# Reading a Nanobody Interface on Methylglyoxal Synthase

## The target and its site

The target was methylglyoxal synthase from a Marinimicrobia bacterium; the sequence shown may be only one domain of it. This enzyme family converts dihydroxyacetone phosphate into methylglyoxal.

Target sequence: MNNKKSLALVAHNNKKIDMVQFCVEHYKKLKNYELFATDGTADAIRKVCPTLKINRIGHGPDGGDVHISYNILEDKFDALLFFIDTQTAHGHEHDIQTLIRTCATKNIPFALNTSTARIVIDGLKQALPK

The binder was a nanobody, a single antibody domain that meets its target mainly through three loops, CDR1, CDR2 and CDR3. Residues are numbered sequentially along each chain.

Starting nanobody: QVQLVESGGGLVQPGRSLRLSCAASGYVASFAPRAWYRQAPGKQRELVASIDLDDITKYADSVKGRFTISRDNGKNTVYLQMNSLKPEDTAVYYCNVYSGIYWGQGTQVTVSS

A model of the two together, with the target as the first chain:
Amino acid sequence: MNNKKSLALVAHNNKKIDMVQFCVEHYKKLKNYELFATDGTADAIRKVCPTLKINRIGHGPDGGDVHISYNILEDKFDALLFFIDTQTAHGHEHDIQTLIRTCATKNIPFALNTSTARIVIDGLKQALPK
Amino acid sequence: QVQLVESGGGLVQPGRSLRLSCAASGYVASFAPRAWYRQAPGKQRELVASIDLDDITKYADSVKGRFTISRDNGKNTVYLQMNSLKPEDTAVYYCNVYSGIYWGQGTQVTVSS
Repeated sequence: MNNKKSLALVAHNNKKIDMVQFCVEHYKKLKNYELFATDGTADAIRKVCPTLKINRIGHGPDGGDVHISYNILEDKFDALLFFIDTQTAHGHEHDIQTLIRTCATKNIPFALNTSTARIVIDGLKQALPK
Repeated sequence: QVQLVESGGGLVQPGRSLRLSCAASGYVASFAPRAWYRQAPGKQRELVASIDLDDITKYADSVKGRFTISRDNGKNTVYLQMNSLKPEDTAVYYCNVYSGIYWGQGTQVTVSS
């Protein structure tokens, strides 16, 4: 708790498979994080990685972004992994910009794809019991 | 972008053994969950054996003690050793990875005199 970094996991529907594959690939590393995910993302991960402990963030038409932004402003997350679908028009384009701005304001790392997410989780300093 | 190719099926007599292989082309994580399913004519596809992220295996009651699932993460391959085969094991056998995200095309196993 006091020594674990917190990681928020979010994926657009067409990217949930990518998030699941990422969680499987980095399973052992992700066990060292306190994980948070929106309801849909958490469900997708649990179907394949049932032993990962994931704390749920709320969900609604725009509610996932609001809950994530709020928790970033409250210093709840050390990094954000938000796998976005850039090929389909969404009602969430302004919400993506809001999350990016919030992460920049709070100076937390964020990743919009799997390549960057790997760098983020490899680069975050994990606190270990002394 | 993962394709799964099953091999090792065929026609065998009751009591004999077969070993099925499922090789993946493309990237699959070392700890990816793997499973074998089968579908007999006129029946629903059923789980035969699975191996999870922690190497814990599960088997259908009808195959326990006769079938063994294993994997070789270095070869990106999962196996099903099928011993003491019975006519009731006749089916098309399918592998999957990531709990059903990717499926193979199937290999026929026929157990008949």

Structures and binding outcomes alike were computed, the outcomes from interface scores on predicted structures, and nothing here was measured.

The site was mostly helical. Target residues I17, V20, V24 and V48 gave it a greasy character, with C49 and T51 on adjoining loops. Around these lay polar and charged groups: Q21, E25, Y27, K28, K31 and K47. In the starting model, binder Y98 and I101 (CDR3) covered the greasy part, while Y27 (CDR1) and D54 (CDR2) hydrogen-bonded to target E25 and Y27 respectively. Each mutant below was compared with the reference, meaning the best design so far.

## CDR3 over the greasy helices

Now, when it came to Y98N + I101Y, predicted binding to the target got much worse, and the starting design remained the reference. Binder Y98 had packed against target Q21, V24 and V48, and I101 against I17. Neither replacement was placed with confidence. Asparagine is smaller and more polar than tyrosine, so it probably covered the two valines less well, though the pair could not show which mutation did the harm.

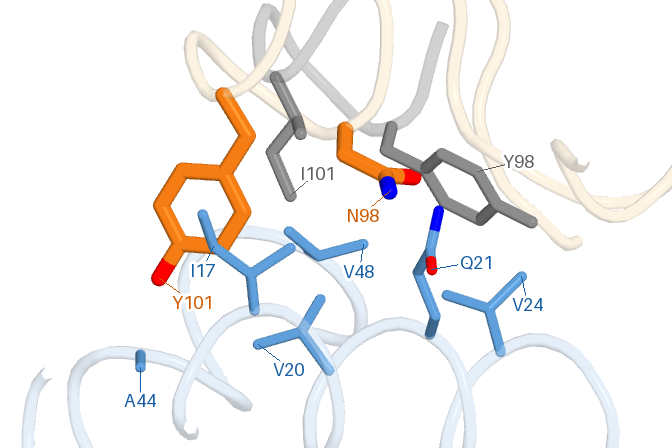
Close-up of Y98N + I101Y, with the old side chains in gray, the new ones in orange and target residues, including I17, Q21, V24 and V48, in blue. Here and below, any dashes link polar atoms that lie close in one sampled model; the text goes by what most predictions agree on, which may be fewer bonds.

## CDR1 and CDR2 around V24 and Y27

In this model, F31Y + L53R appeared to leave the binder much worse at binding the target, so the reference stood. F31 in CDR1 had only grazed target V24, whereas L53 in CDR2 had nestled against V24, Y27 and C49. The mutant gave no trustworthy placement for either new side chain. A likely reason is that arginine brought a positive charge to a spot where leucine had made greasy contacts.

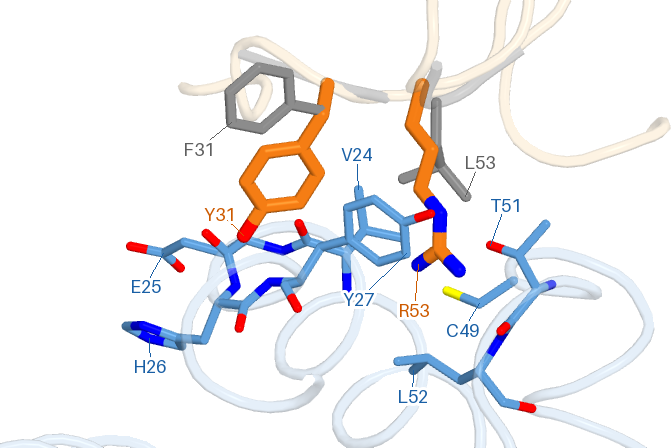
Close-up of F31Y + L53R, laid onto the earlier design's pose, with target V24, E25, Y27 and C49 among the residues drawn.

In the presence of F31Y alone, predicted binding to the target appeared essentially unaffected, and the mutation was not carried forward. Y31 still made only slight contact, now with target Y27 as well as V24. The added hydroxyl seemed to matter little here, which shifted suspicion for the previous mutant's loss towards L53R.

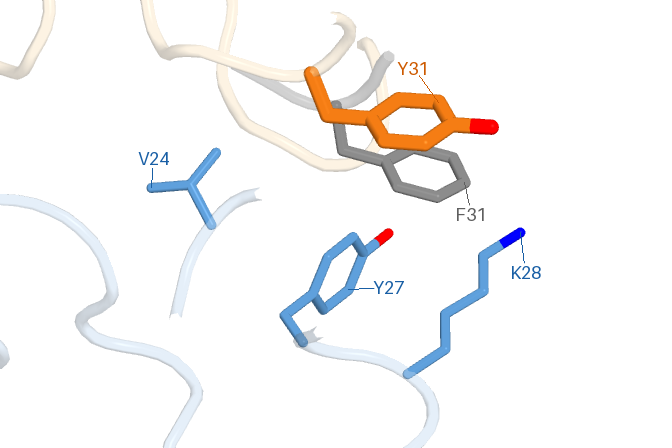
Close-up of F31Y, with target V24, Y27 and K28 drawn.

Per the model, Y27D + D54F probably impaired recognition of the target, and by a large margin; the reference was kept. Binder Y27 had hydrogen-bonded to target E25, and binder D54 to target Y27, which it also packed against. Neither new side chain had a dependable position. Aspartate at 27 would have set one negative charge near another, that of E25, a plausible source of trouble, but D54F may have contributed too.

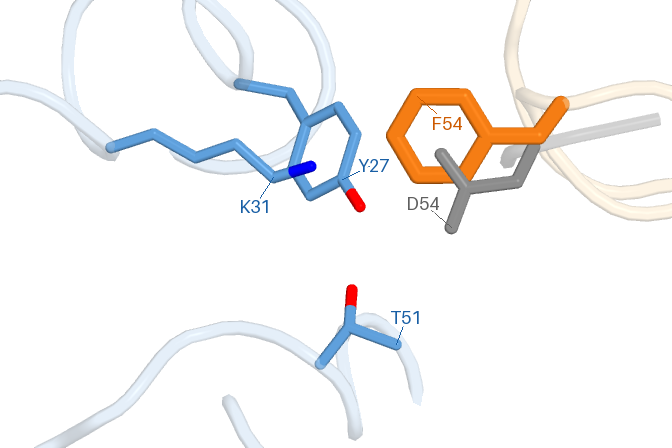
Close-up of D54F, laid onto the earlier design's pose, with target Y27, K31 and T51 drawn.

Under the A29L + D54F variant, interaction with the target was predicted to be strongly disfavoured, and the reference did not change. A29, a small CDR1 residue, had rested on target V24 and E25, while D54 had held its hydrogen bond to Y27. The model settled on no clear location for L29 or F54. Phenylalanine cannot replace aspartate's side-chain hydrogen bond, which may explain part of the loss; the effect of A29L remained unresolved.

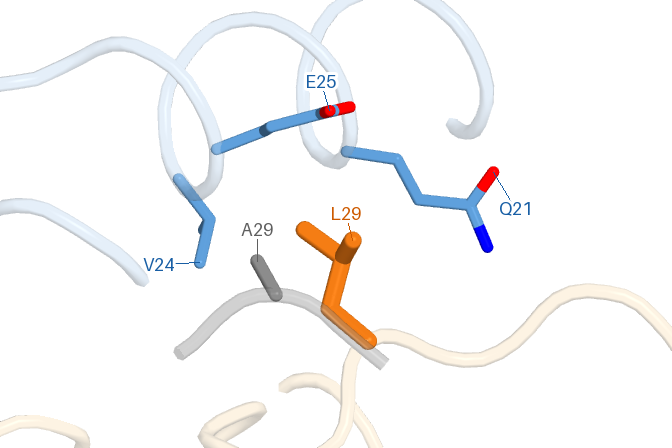
Close-up of A29L, with target Q21, V24 and E25 drawn.

## CDR3 again, and the loops beside it

Now, when it came to Y98N + Y102E, predicted binding to the target got much worse, leaving the reference in place. Y98 had its contacts with target Q21, V24 and V48, while Y102 made only a passing contact with Q21. Confidence was lost at both positions. Y98N had now accompanied two large losses with different partners, which was suggestive, but it had never been tested alone.

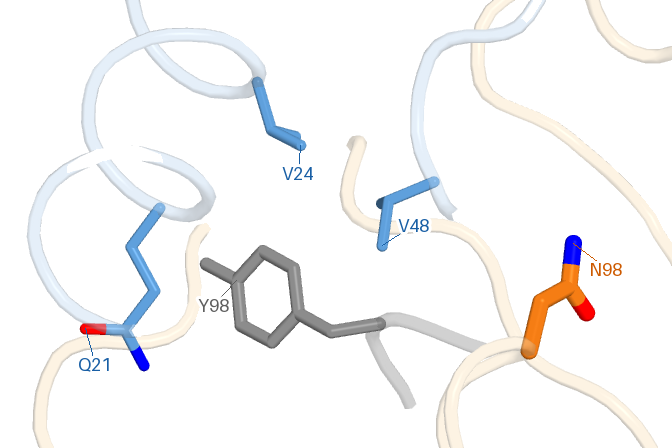
Close-up of Y98N, laid onto the earlier design's pose, with target Q21, V24 and V48 drawn.

In this model, A32S + D54E appeared to leave the binder much worse at binding the target, and neither mutation was kept. A32 in CDR1 had touched target V24 only lightly; D54 had bonded to Y27. Glutamate preserves aspartate's charge but is longer, so the site may be sensitive to length at 54. That inference is weak, because both new side chains were poorly defined and the mutations came together.

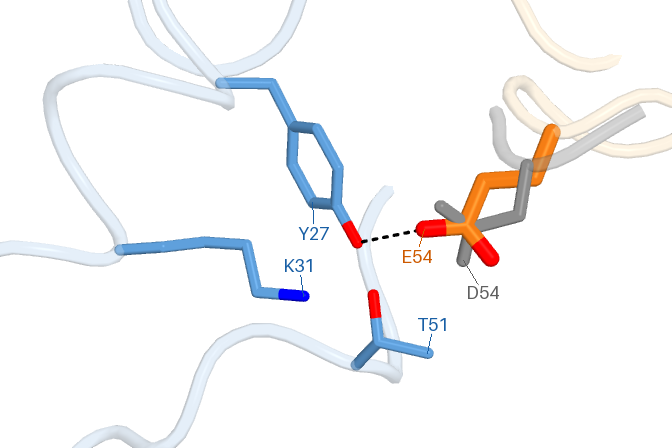
Close-up of D54E, with target Y27, K31 and T51 drawn.

In the presence of Y98W + S99D, predicted binding to the target appeared greatly diminished, and the reference held. Y98 had spanned Q21, V24 and V48, with S99 beside it on V48. Again, the new side chains could not be located reliably. Tryptophan is aromatic, so losing aromaticity at 98 could not be the explanation here; a charged aspartate facing greasy V48 is one possible cause, and tryptophan's greater bulk is another.

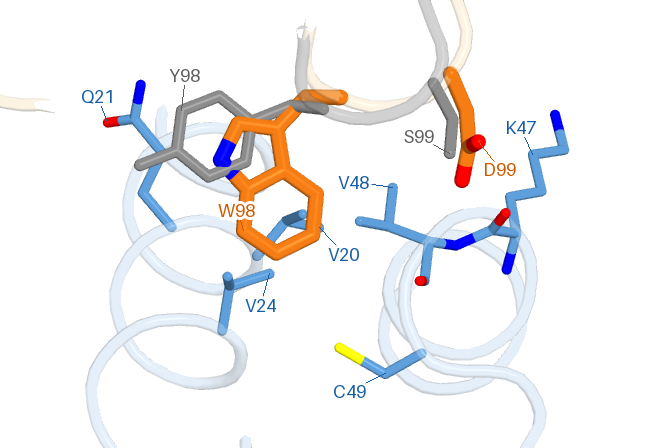
Close-up of Y98W + S99D, laid onto the earlier design's pose, with target Q21, V24, K47 and V48 among the residues drawn.

## The CDR1 edge near Q21 and E25

Per the model, Y27N + A29S probably enhanced recognition of the target, and this mutant became the new reference. Y27 had hydrogen-bonded to target E25; N27 instead bonded to Q21 through both its backbone and its side chain. A29 had merely packed on V24 and E25, while S29 hydrogen-bonded to E25. Small polar side chains plausibly suited this polar edge, but the two mutations could not be credited separately.

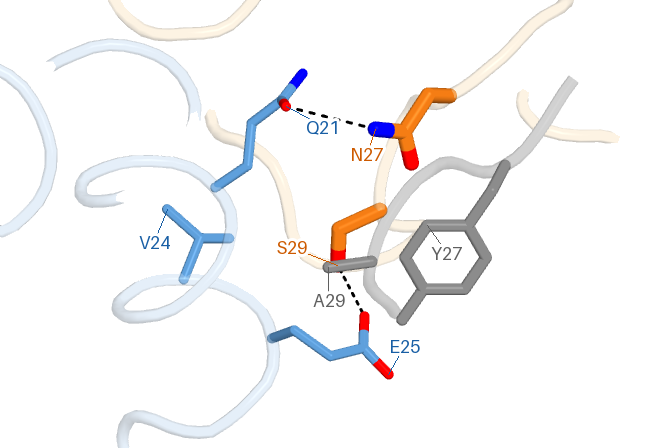
Close-up of Y27N + A29S, with target Q21, V24 and E25 drawn.

Under the S29Y variant, interaction with the target was predicted to be strongly disfavoured, so S29 stayed. The serine's hydrogen bond to E25 was gone, and Y29 packed on V24 and E25 instead. This was a single mutation, so the predicted loss belonged to it. Tyrosine's much larger size may have been poorly tolerated here.

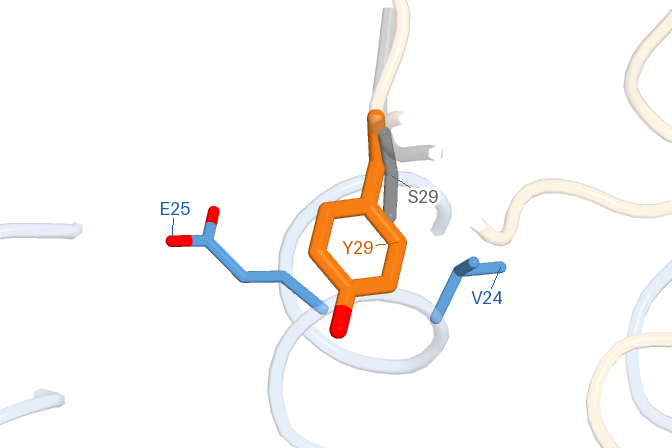
Close-up of S29Y, with target V24 and E25 drawn.

Now, when it came to S29Y + L53W, predicted binding to the target got much worse, and the reference was retained. S29 had bonded to E25; L53 now contacted Y27 and C49 and made a backbone hydrogen bond to Y27. Neither tyrosine nor tryptophan had a well-supported position. Since S29Y alone had already been very costly, this mutant said little about tryptophan at 53.

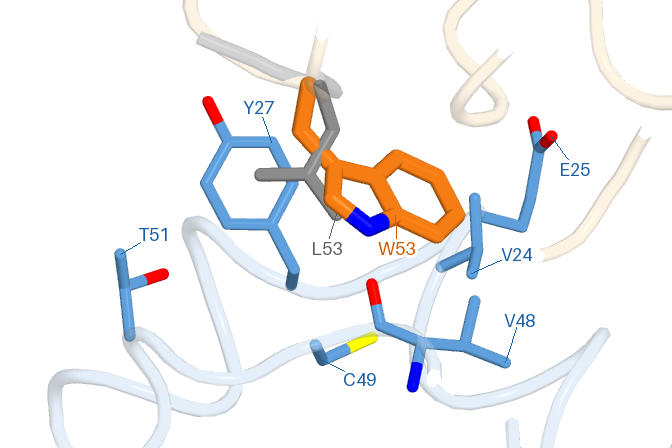
Close-up of L53W, laid onto the earlier design's pose, with target V24, Y27, V48 and C49 among the residues drawn.

## CDR2 and CDR3 across the centre

In this model, D54F + Y98E appeared to leave the binder much worse at binding the target, and the reference was unchanged. D54 had bonded to target Y27, and Y98 had covered Q21, V24 and V48. Both replacements lacked a confident placement. Glutamate's charge was probably a poor match for the two valines, though D54F could also have been harmful.

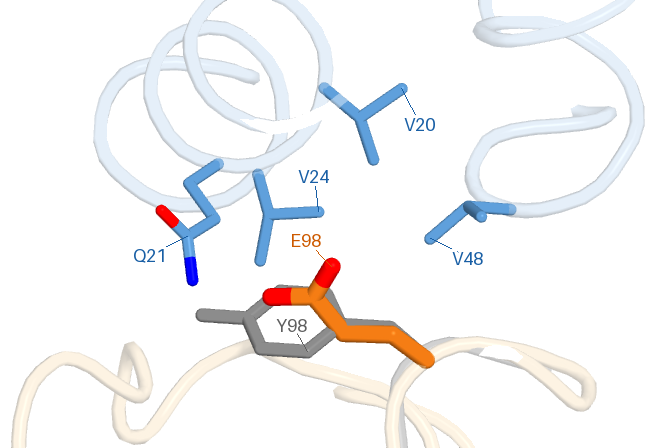
Close-up of Y98E, laid onto the earlier design's pose, with target V20, Q21, V24 and V48 drawn.

In the presence of F31Y + L53M, predicted binding to the target appeared enhanced, and both mutations entered the reference. F31 had only brushed V24 and E25, whereas Y31 packed on E25, Y27 and K28. M53 kept L53's contacts with Y27 and C49 and added V24. Elsewhere, S99 lost its packing on K47 and its hydrogen bond to that residue's backbone. Wider contact from CDR1 and CDR2 may have outweighed this, but the gain belonged to the pair.

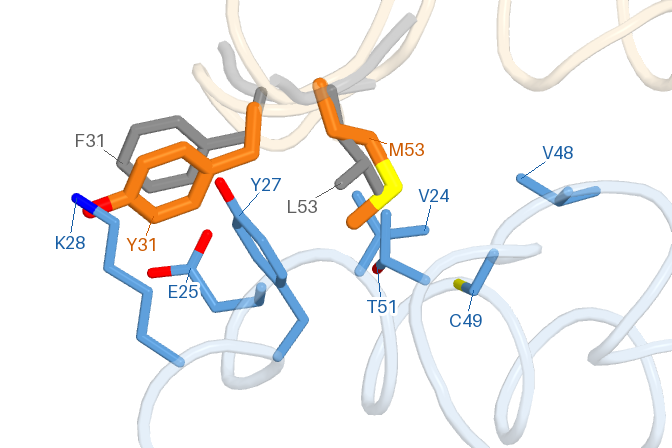
Close-up of F31Y + L53M, with target V24, E25, Y27, K28 and C49 among the residues drawn.

## The I17 end of CDR3 and the rim of CDR1

Per the model, Y102F probably enhanced recognition of the target, and it was carried forward. In the reference, Y102 had hydrogen-bonded to Q21; F102 gave that up and packed on I17. Phenylalanine lacks tyrosine's hydroxyl, which likely suited a greasy neighbour such as isoleucine. As a single mutation, it could be credited with the predicted gain.

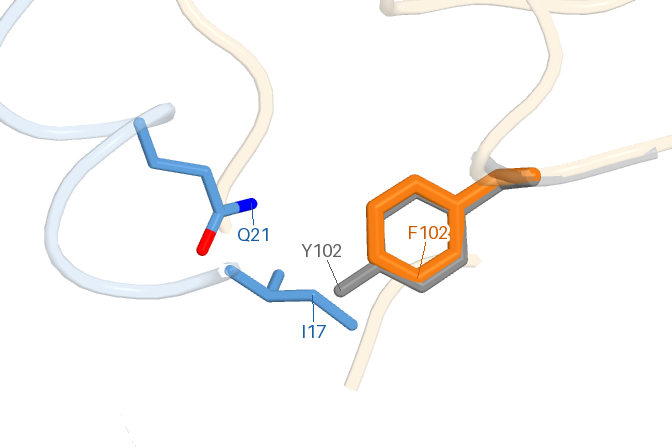
Close-up of Y102F, with target I17 and Q21 drawn.

Under the S30D variant, interaction with the target was predicted to be about unaffected, so the reference kept S30. Both serine and aspartate only skimmed E25. N27 lost its side-chain hydrogen bond to Q21, yet the outcome hardly moved; the contacts do not explain why.

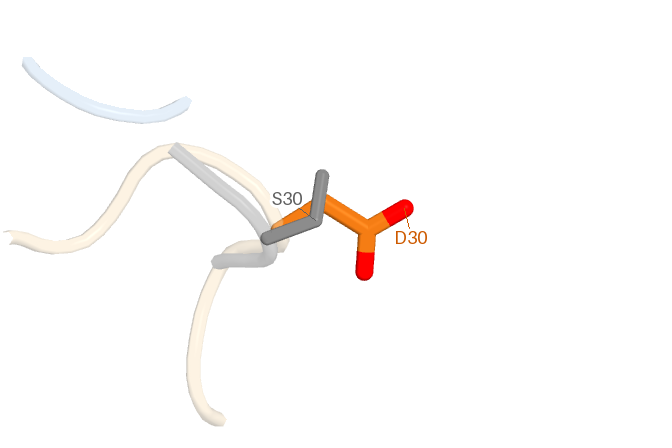
Close-up of S30D, with no target residue near enough to be drawn.

Now, when it came to M53R + S99Y, predicted binding to the target got much worse, and neither mutation was adopted. M53 had packed on V24, Y27 and C49, with a backbone hydrogen bond to Y27, and S99 had packed on V48. The model could not fix either new side chain. Arginine's charge again seemed a poor match for this patch, although S99Y may have shared in the loss.

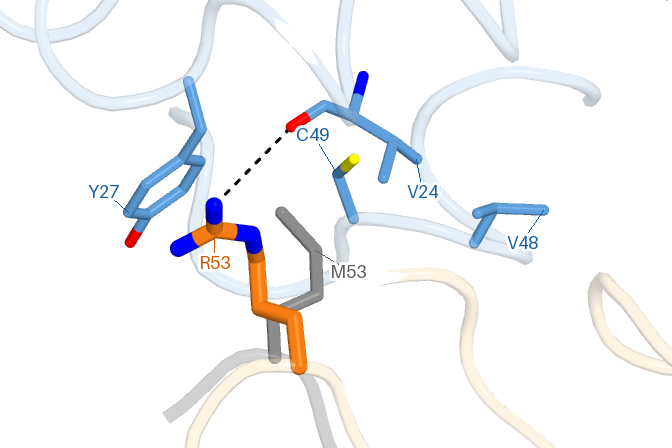
Close-up of M53R, with target V24, Y27, V48 and C49 drawn.

## The whole interface

The best design overall was the reference carrying Y27N + A29S + F31Y + L53M + Y102F. It was predicted to bind far better than the starting nanobody, with moderate confidence in its interface.

Final nanobody: QVQLVESGGGLVQPGRSLRLSCAASGNVSSYAPRAWYRQAPGKQRELVASIDMDDITKYADSVKGRFTISRDNGKNTVYLQMNSLKPEDTAVYYCNVYSGIFWGQGTQVTVSS

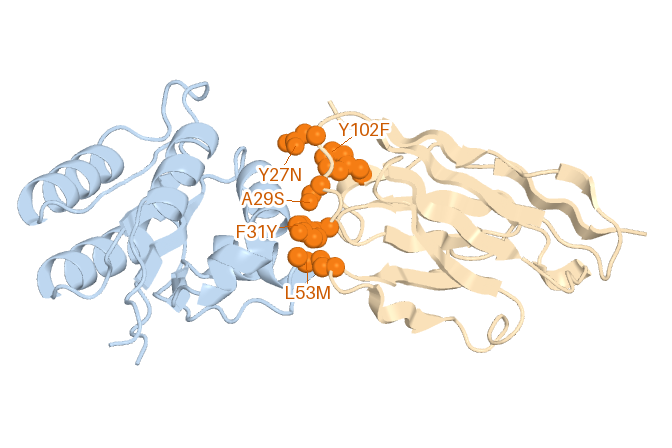
The whole final complex, with the target pale blue, the binder pale orange and the side chains changed from the start shown as orange spheres.

## What this target wants from a binder

The predictions favoured a greasy centre with a small, polar edge. At the centre, Y98 covered Q21, V24 and V48; asparagine, tryptophan and glutamate there all accompanied large losses, always with a partner mutation, so keeping tyrosine was the cautious choice. At 53, an uncharged, flexible side chain such as leucine or methionine suited V24, Y27 and C49, while arginine was best avoided. Tryptophan there remained unresolved.

Towards I17, I101 and F102 supplied greasy contact, and phenylalanine at 102 was favoured over tyrosine on its own evidence. Beside V48, P33 was never varied, and S99 was replaced only in losing pairs.

Along the edge, asparagine at 27 and serine at 29 were favoured together for Q21 and E25. Tyrosine at 29 was clearly disfavoured. Tyrosine at 31 was neutral alone in the starting design, but part of a favourable pair later. D54 was best left as the hydrogen-bonding partner of target Y27: phenylalanine and glutamate both appeared only in much weaker mutants, though never alone.